Researcher: What surface does the binder cover on this target, a Pseudomonas protein with an antitoxin Xre/MbcA/ParS toxin-binding domain?

Target: MASPKTRTGKATPAAGRPTEYLLRTDSGQLSPVAVYKLTAKGFELKDVQAMLSISNLYSEKNILSRIVGKSLRNVHRQGSSKQPVRLNSQQSAIAFQYACVLEHAINVFGAQKLAEEWLGRPCKYLEGDVPLDVIDNAVGFQAVQDYLKRIEYGLYH

Starting binder: GYSKEEAIEIGAKEIRKFKKKLSGEDIPLDSLSDKELIELMKKNPKYREAFMKKGIKDPEKQKAFLAALEAVQ

The predicted pose of the binder on its target:
């Protein structure tokens, strides 16, 4: 995607946003069309693993297996080879949903610790479901994003 | 006035009341110490502005919160 020399002043620094790990650049510099085309092409496994590693919650709850699904054993085998592994479009869309939710929740709550605690606990708005458990479904992802928008409005307005 | 410790305790108590009231959910603020809550407000101007406008009505508690901001890094 982006050349390391030309636009890599923002390699994976401590301040990298979750979606930047997958897009390898600031998502605000990309049109929505560019973003979905990158997602459709598929993310490299190493980038998905790097994104997940920024969150103890995502690592502890084995979100990689929810992203990859039944092919997890094959992905681990391929990841041990010398060749890069690229996830398919559907797996990459799920990875992107997890990145977006984490990024949004951090912005809304102001601290990653608070965002992760909210994501990992039963949510009244979701009728007792845990937000983390519904993000791999596109409709559940949208419900979580909509609720985060409502929380954001109530905190700041 | 308030000692630094008293200011931090009072300020953090008011922050916990404000966030709980606004969200309609019990946001898990207990995971942050009193100092960490004040630091969150110090580092997040939009939180601080919303809190100052909507969260503290008591002038003495407002004074304590401002002292708490000075007391933490």
């Amino acid at each position: 995607m982006a050349s390391p020399k030309t636009r890599t002043g923002k390699a994976t620094p401590a301040a990298g946003r979750p979606t930047e790990y997958l897009l390898r650049t600031d998502s605000g510099q990309l049109s929505p069309v560019a973003v979905y085309k990158l997602t459709a092409k598929g993310f490299e496994l190493k980038d998905v693993q790097a994104m997940l590693s920024i969150s103890n919650l995502y690592s502890e709850k084995n979100i990689l297996s929810r992203i990859v699904g039944k092919s997890l054993r094959n992905v681990h085998r391929q990841g041990s080879s010398k060749q890069p592994v690229r996830l398919n479009s559907q797996q990459s869309a799920i990875a992107f949903q997890y990145a977006c939710v984490l990024e949004h929740a951090i912005n809304v709550f102001g601290a990653q610790k608070l965002a992760e605690e909210w994501l990992g606990r039963p949510c009244k708005y979701l009728e007792g479901d845990v937000p983390l458990d519904v993000i791999d479904n596109a409709v559940g992802f949208q419900a979580v994003q909509d609720y985060l928008k409502r929380i954001e409005y109530g905190l700041y307005h | 006035g308030y000692s630094k410790e008293e200011a931090i305790e009072i300020g953090a108590k008011e922050i916990r009341k404000f966030k709980k009231k606004l969200s309609g959910e019990d946001i898990p603020l207990d995971s942050l110490s009193d100092k960490e809550l004040i630091e969150l407000m110090k580092k997040n101007p939009k939180y601080r502005e919303a809190f100052m406008k909507k969260g503290i009505k008591d002038p003495e508690k407002q004074k304590a919160f401002l002292a708490a901001l000075e007391a933490v890094q």

Modeller: It covers a helical patch around Phe109, Leu114 and Glu117, and the chain's end around Leu155 and Tyr156. Residues numbered above 100 are the target's, and the rest are the binder's. All structures and binding outcomes here are computed, not measured. Each step is compared with the parent, the best design so far.

Researcher: The first step is A50M. Ala50, in the binder's third helix, only grazes the target's Leu155. What happens?

Modeller: The substitution is predicted to impair binding, and no reliable pose emerges. Methionine may be too long for this spot.

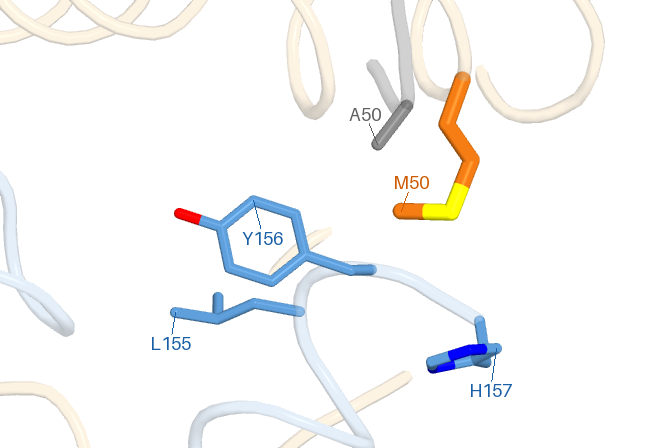
A50M near the target's Leu155, Tyr156 and His157, with the old side chain gray, the new one orange and target residues blue. In every panel, a dashed line is a polar contact in that particular model; a bond that most other predictions lack is treated as absent in the text.

Researcher: What about N44F? Asn44 sits in a loop, just brushing Gly110.

Modeller: The modelled interaction gets weaker. The binder's placement becomes uncertain, so contacts cannot explain why.

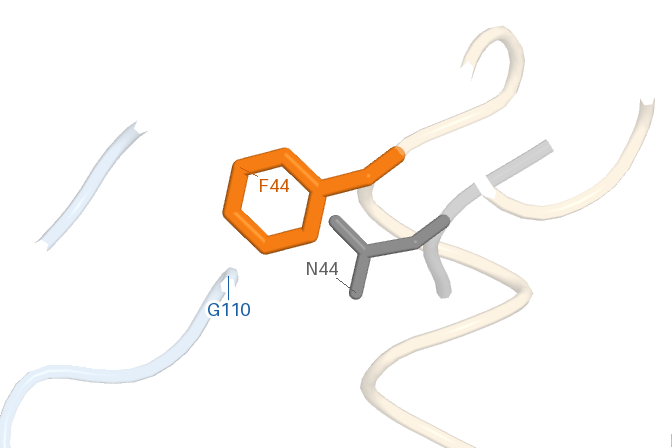
N44F beside the target's Gly110.

Researcher: L29Q/K54E changes loop residue Leu29, which rests on Leu114, and Lys54 in the third helix, which skims Gly154 through His157.

Modeller: The pair is predicted to diminish binding and gives no trustworthy pose. Losing a nonpolar contact or reversing a charge could each be responsible.

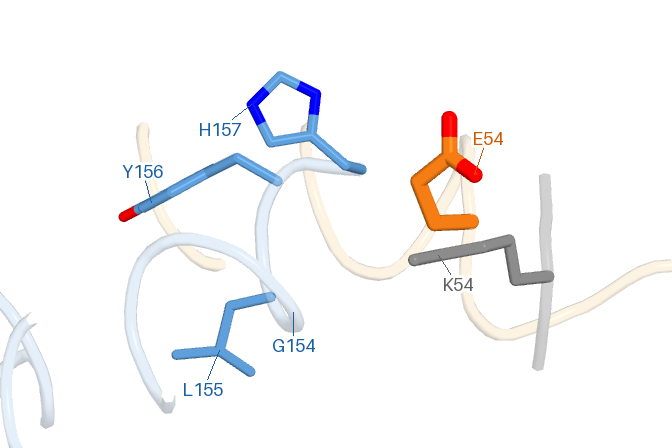
K54E with the target's Gly154, Leu155, Tyr156 and His157.

Researcher: And K19Y? Lys19, in the first helix, has only faint contact with Phe109 and Leu114.

Modeller: This variant is predicted to bind more tightly and becomes the parent. A ring might suit those nonpolar neighbours better than a charge, but the contacts don't explain the gain. Tyr19 has no consistent partner, and hydrogen bonds from Glu25 to Tyr147 and from Ser31 to Glu117 disappear.

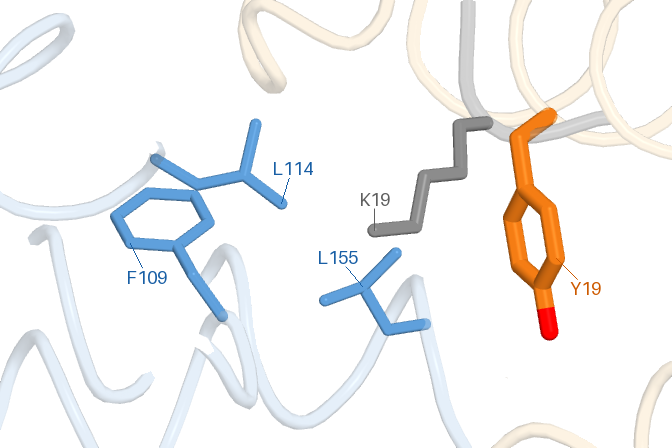
K19Y near the target's Phe109, Leu114 and Leu155.

Researcher: L32R replaces a loop leucine lying against Lys113 and Leu114.

Modeller: It is predicted to be harmful. The pose shifts, and Arg32 forms a salt bridge with Glu117 but sits near the positive Lys113 and no longer touches Leu114. The binder's Ile27 also leaves Phe109. Repulsion and lost packing probably outweigh the bridge.

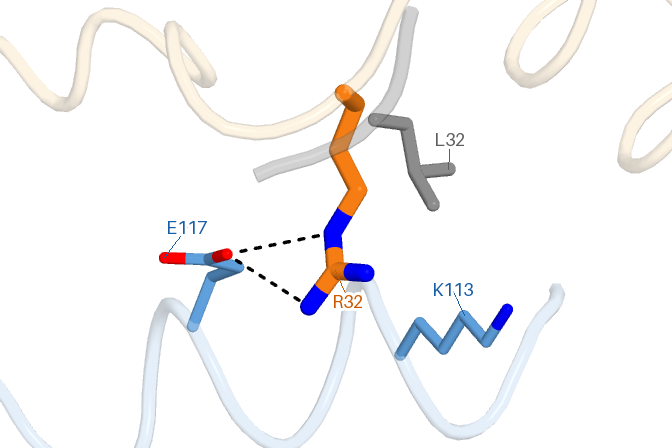
L32R with the target's Lys113 and Glu117, the old binder overlaid on the new pose.

Researcher: How does Y47E fare? In this parent, Tyr47 of the third helix leans on Phe109 and Leu155.

Modeller: Modelled binding gets weaker. Glu47 touches and hydrogen-bonds to Tyr156, but gives up both of the ring's partners. A carboxylate is probably a poor cover for those hydrophobic side chains.

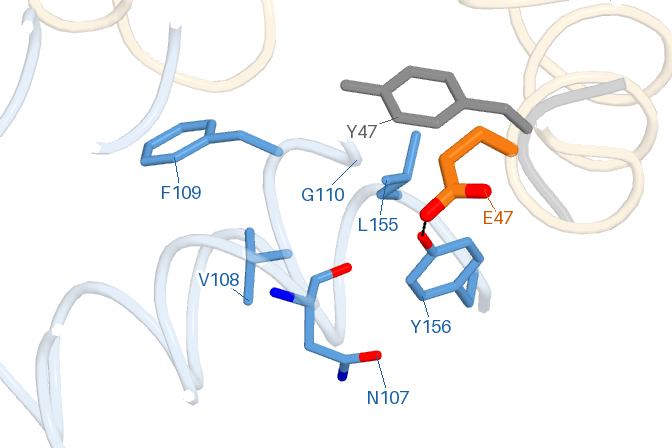
Y47E with the target's Asn107 through Gly110, Leu155 and Tyr156.

Researcher: And Y47H, replacing the same tyrosine against Phe109 and Leu155?

Modeller: That is predicted to improve binding, and it is carried forward. His47 hydrogen-bonds to the backbones of Asn107 and Val108 and lies against Gly110 and Leu155, while the binder's Asn44 settles onto Gly110. A compact polar ring seems able to satisfy backbone groups while still covering the leucine.

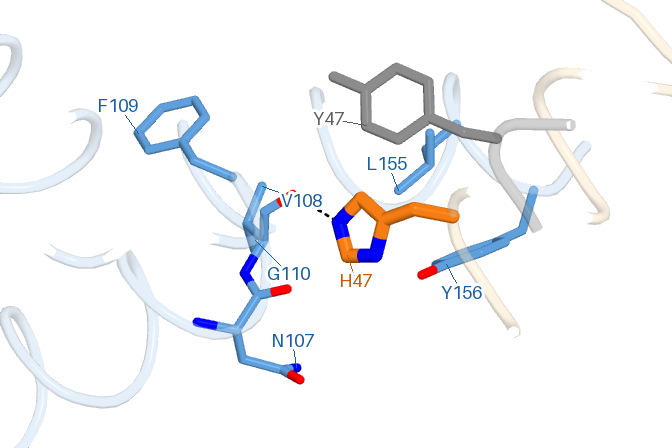
Y47H with the target's Asn107 through Gly110, Leu155 and Tyr156.

Researcher: Next is A50T. Ala50 now nestles against Leu155 and Tyr156.

Modeller: The variant is predicted to bind much more weakly. Thr50 keeps both contacts and adds a hydrogen bond to Leu155's backbone. However, the binder's Phe18 leaves Leu155, and Tyr19 and His47 lose hydrogen bonds to the backbones of Phe109 and Asn107. In this parent, the branched side chain may unsettle its neighbours.

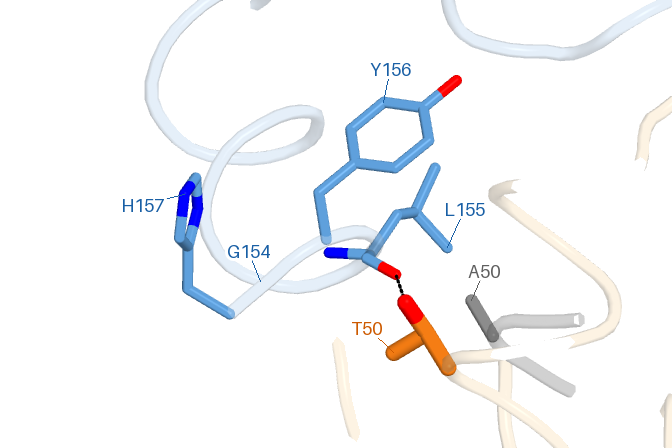
A50T with the target's Gly154, Leu155, Tyr156 and His157.

Researcher: What does K54F do? Lys54 hydrogen-bonds to Gly154's backbone and lies along His157.

Modeller: The prediction is impaired binding. Phe54 meets Tyr156 instead, and its side chain cannot donate a hydrogen bond, which may matter at the target's exposed chain end.

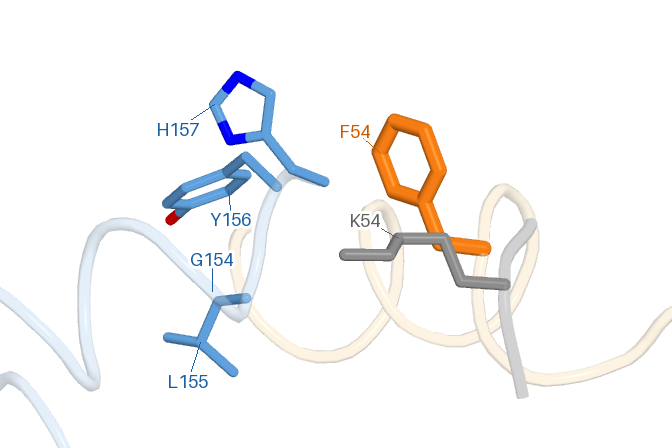
K54F with the target's Gly154, Leu155, Tyr156 and His157.

Researcher: Then there is L29A/A50T. Leu29 hardly reaches Leu114 in this parent, and Ala50 contacts Leu155 and Tyr156.

Modeller: Together they are predicted to boost binding greatly, making this the new parent. The backbones of Ala29 and Asp30 hydrogen-bond to Glu117, Ile27 moves against that glutamate, and Leu22 gains Ile151. Thr50 again bonds to Leu155's backbone. Since A50T alone is predicted to do badly, L29A makes the difference here, perhaps by letting the loop settle around Glu117. L29A is not tried alone, so whether it needs the threonine is unknown.

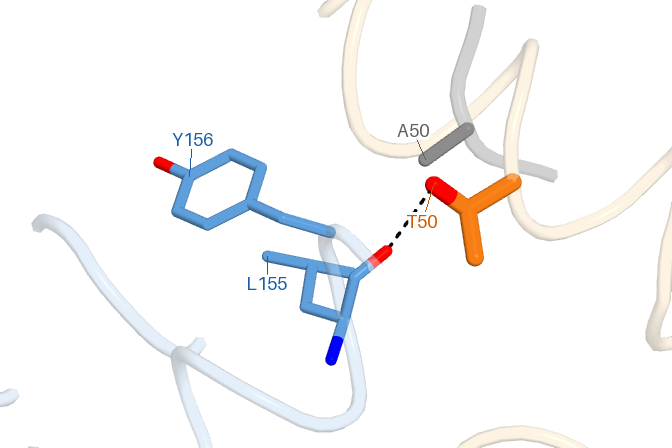
A50T with the target's Leu155 and Tyr156.

Researcher: F18L changes a first-helix phenylalanine that rests on Leu155.

Modeller: The modelled interaction gets far weaker. Leu18 holds no consistent contact, Tyr19 trades Phe109 and Leu114 for Leu155, and Leu22 loses Ile151. The larger ring probably provides reach and keeps its neighbours in place.

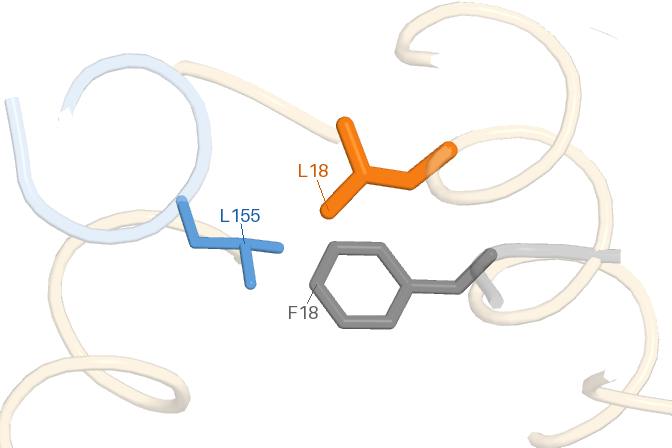
F18L beside the target's Leu155.

Researcher: What about L32D, where the leucine still lies against Lys113 and Leu114?

Modeller: It is predicted to be very harmful, with no dependable pose. Aspartate might complement Lys113, but Glu117 is also nearby. Taken with the arginine result, this suggests that the spot needs nonpolar packing more than either charge.

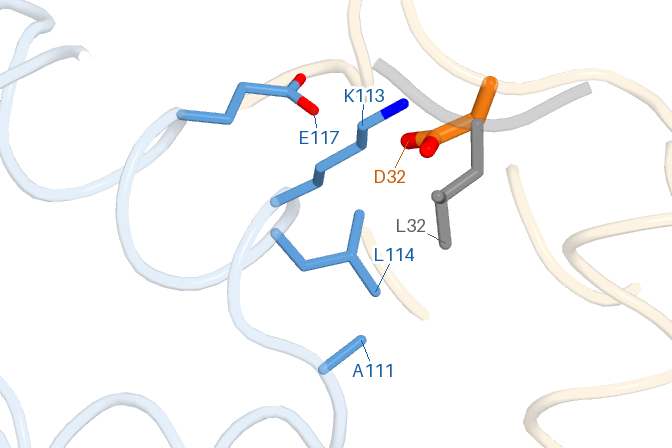
L32D with the target's Ala111, Lys113, Leu114 and Glu117, the variant overlaid on the earlier design's pose.

Researcher: In I27K/K54R, loop residue Ile27 starts against Phe109, Glu117 and Trp118. Lys54 touches His157 and bonds to its backbone.

Modeller: Predicted binding diminishes sharply. Arg54 preserves the lysine's contacts, whereas Lys27 keeps none of the isoleucine's and makes just a backbone hydrogen bond to Arg121. The binder's Asp26 gains a salt bridge with Lys124 but leaves Cys123. Lost packing on the aromatic rings is the likelier cause, though neither substitution is isolated.

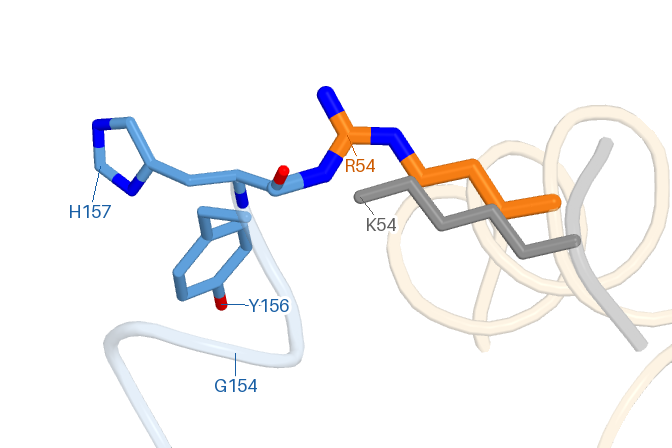
K54R with the target's Gly154, Tyr156 and His157.

Researcher: And Y19L/H47K? Tyr19 now bonds to Phe109's backbone and touches Phe109 and Leu114. His47 bonds to Val108's backbone and touches Phe109, Gly110 and Leu155.

Modeller: The pair is predicted to impair binding severely. Leu19 only brushes Leu114. Lys47 hydrogen-bonds to Asn107's backbone and Tyr156, but its packing moves to Tyr156. Both rings are gone from Phe109, a plausible cause, although their separate effects are unknown.

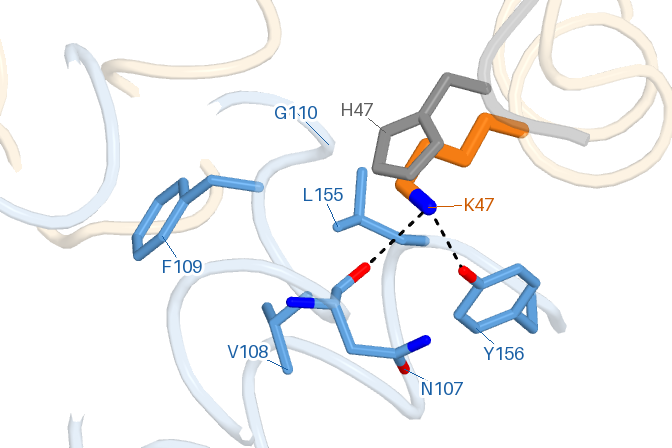
H47K with the target's Asn107 through Gly110, Leu155 and Tyr156.

Researcher: E25I changes a loop glutamate that scarcely meets Lys124.

Modeller: It is predicted to bind far more weakly. Ile25 reaches Glu117, Trp118, Arg121 and Cys123, but Asp26 loses Cys123 and its bond to Lys124's backbone, and Tyr19 loses its bond to Phe109. The new packing seems to displace more useful contacts.

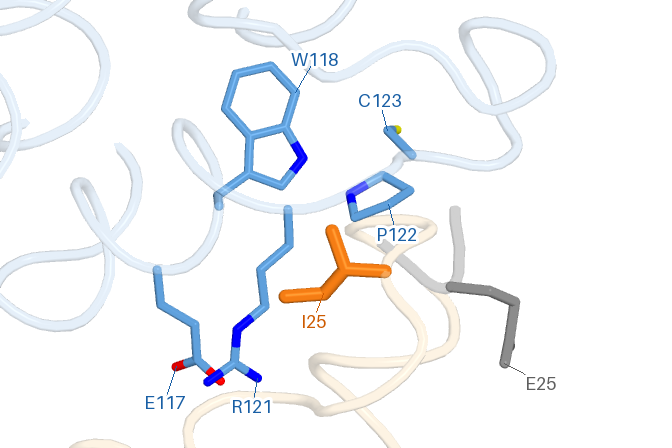
E25I with the target's Glu117, Trp118, Arg121, Pro122 and Cys123, the old binder overlaid on the new pose.

Researcher: How about L22A/E25Q? Leu22, in the first helix, contacts Ile151 and Leu155, and Glu25 again just skims Lys124.

Modeller: The modelled interaction becomes much weaker. Ala22 retains only Leu155. Gln25 touches Trp118 and Cys123 and bonds to the backbones of Trp118 and Arg121, while Asp26 loses the same contacts as with E25I. Either the shorter side chain at 22 or the rearranged loop could be responsible.

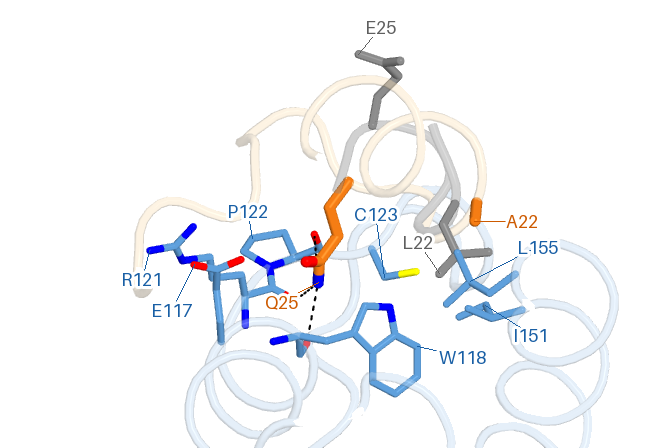
L22A and E25Q with the target's Glu117, Trp118, Arg121, Pro122, Cys123, Ile151 and Leu155.

Researcher: And L22Y, replacing that leucine against Ile151 and Leu155?

Modeller: A large loss of binding is predicted. Tyr22 only grazes Gly154 and Leu155, and Tyr19 comes away from Phe109 and Leu114. The ring is probably too bulky for the space leucine fills.

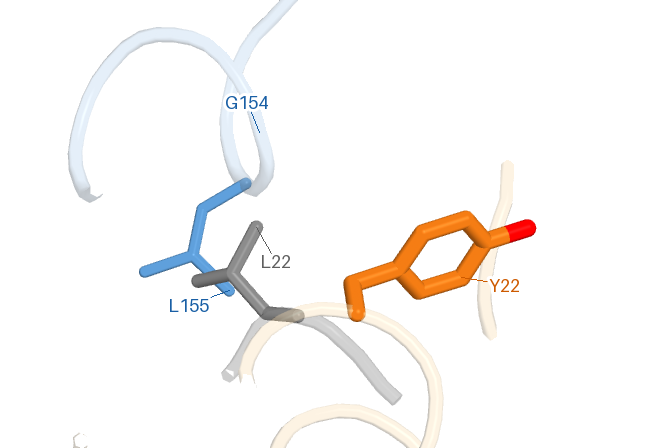
L22Y with the target's Gly154 and Leu155, the old binder overlaid on the new pose.

Researcher: Which design comes out best overall?

Modeller: The one carrying K19Y/L29A/Y47H/A50T. It is predicted to bind much more tightly than the starting binder, and its modelled interface is confident.

Final binder: GYSKEEAIEIGAKEIRKFYKKLSGEDIPADSLSDKELIELMKKNPKHRETFMKKGIKDPEKQKAFLAALEAVQ

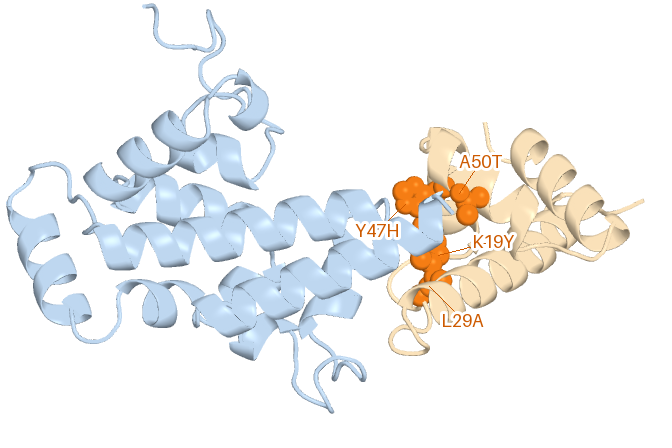
The whole final complex, with the target pale blue, the binder pale orange and side chains that differ from the start as orange spheres.

Researcher: So what does this target want from a binder?

Modeller: The predictions favor close cover of its hydrophobic patches. On the binder, that means Phe18 against Leu155, Leu22 against Ile151 and Leu155, Ile27 against Phe109 and Trp118, and Leu32 against Leu114. Polar rings suit positions 19 and 47, where tyrosine and histidine both touch Phe109 and hydrogen-bond to the target's backbone.

They also favor a small residue at 29, in a loop whose backbone joins Ser31 in bonding to Glu117, with Asp26 lying against Cys123 and Lys124. At the target's chain end, Lys54 and Thr50 supply hydrogen bonds to the backbone, though threonine is favored only alongside Ala29.

The predictions argue against either charge at 32, glutamate at 47, a smaller side chain at 18, and bulky replacements at 22, 44 and 50. They also disfavor phenylalanine at 54 and new contacts at 25 that displace Asp26. An added hydrogen bond or salt bridge seldom appears to repay the loss of existing packing.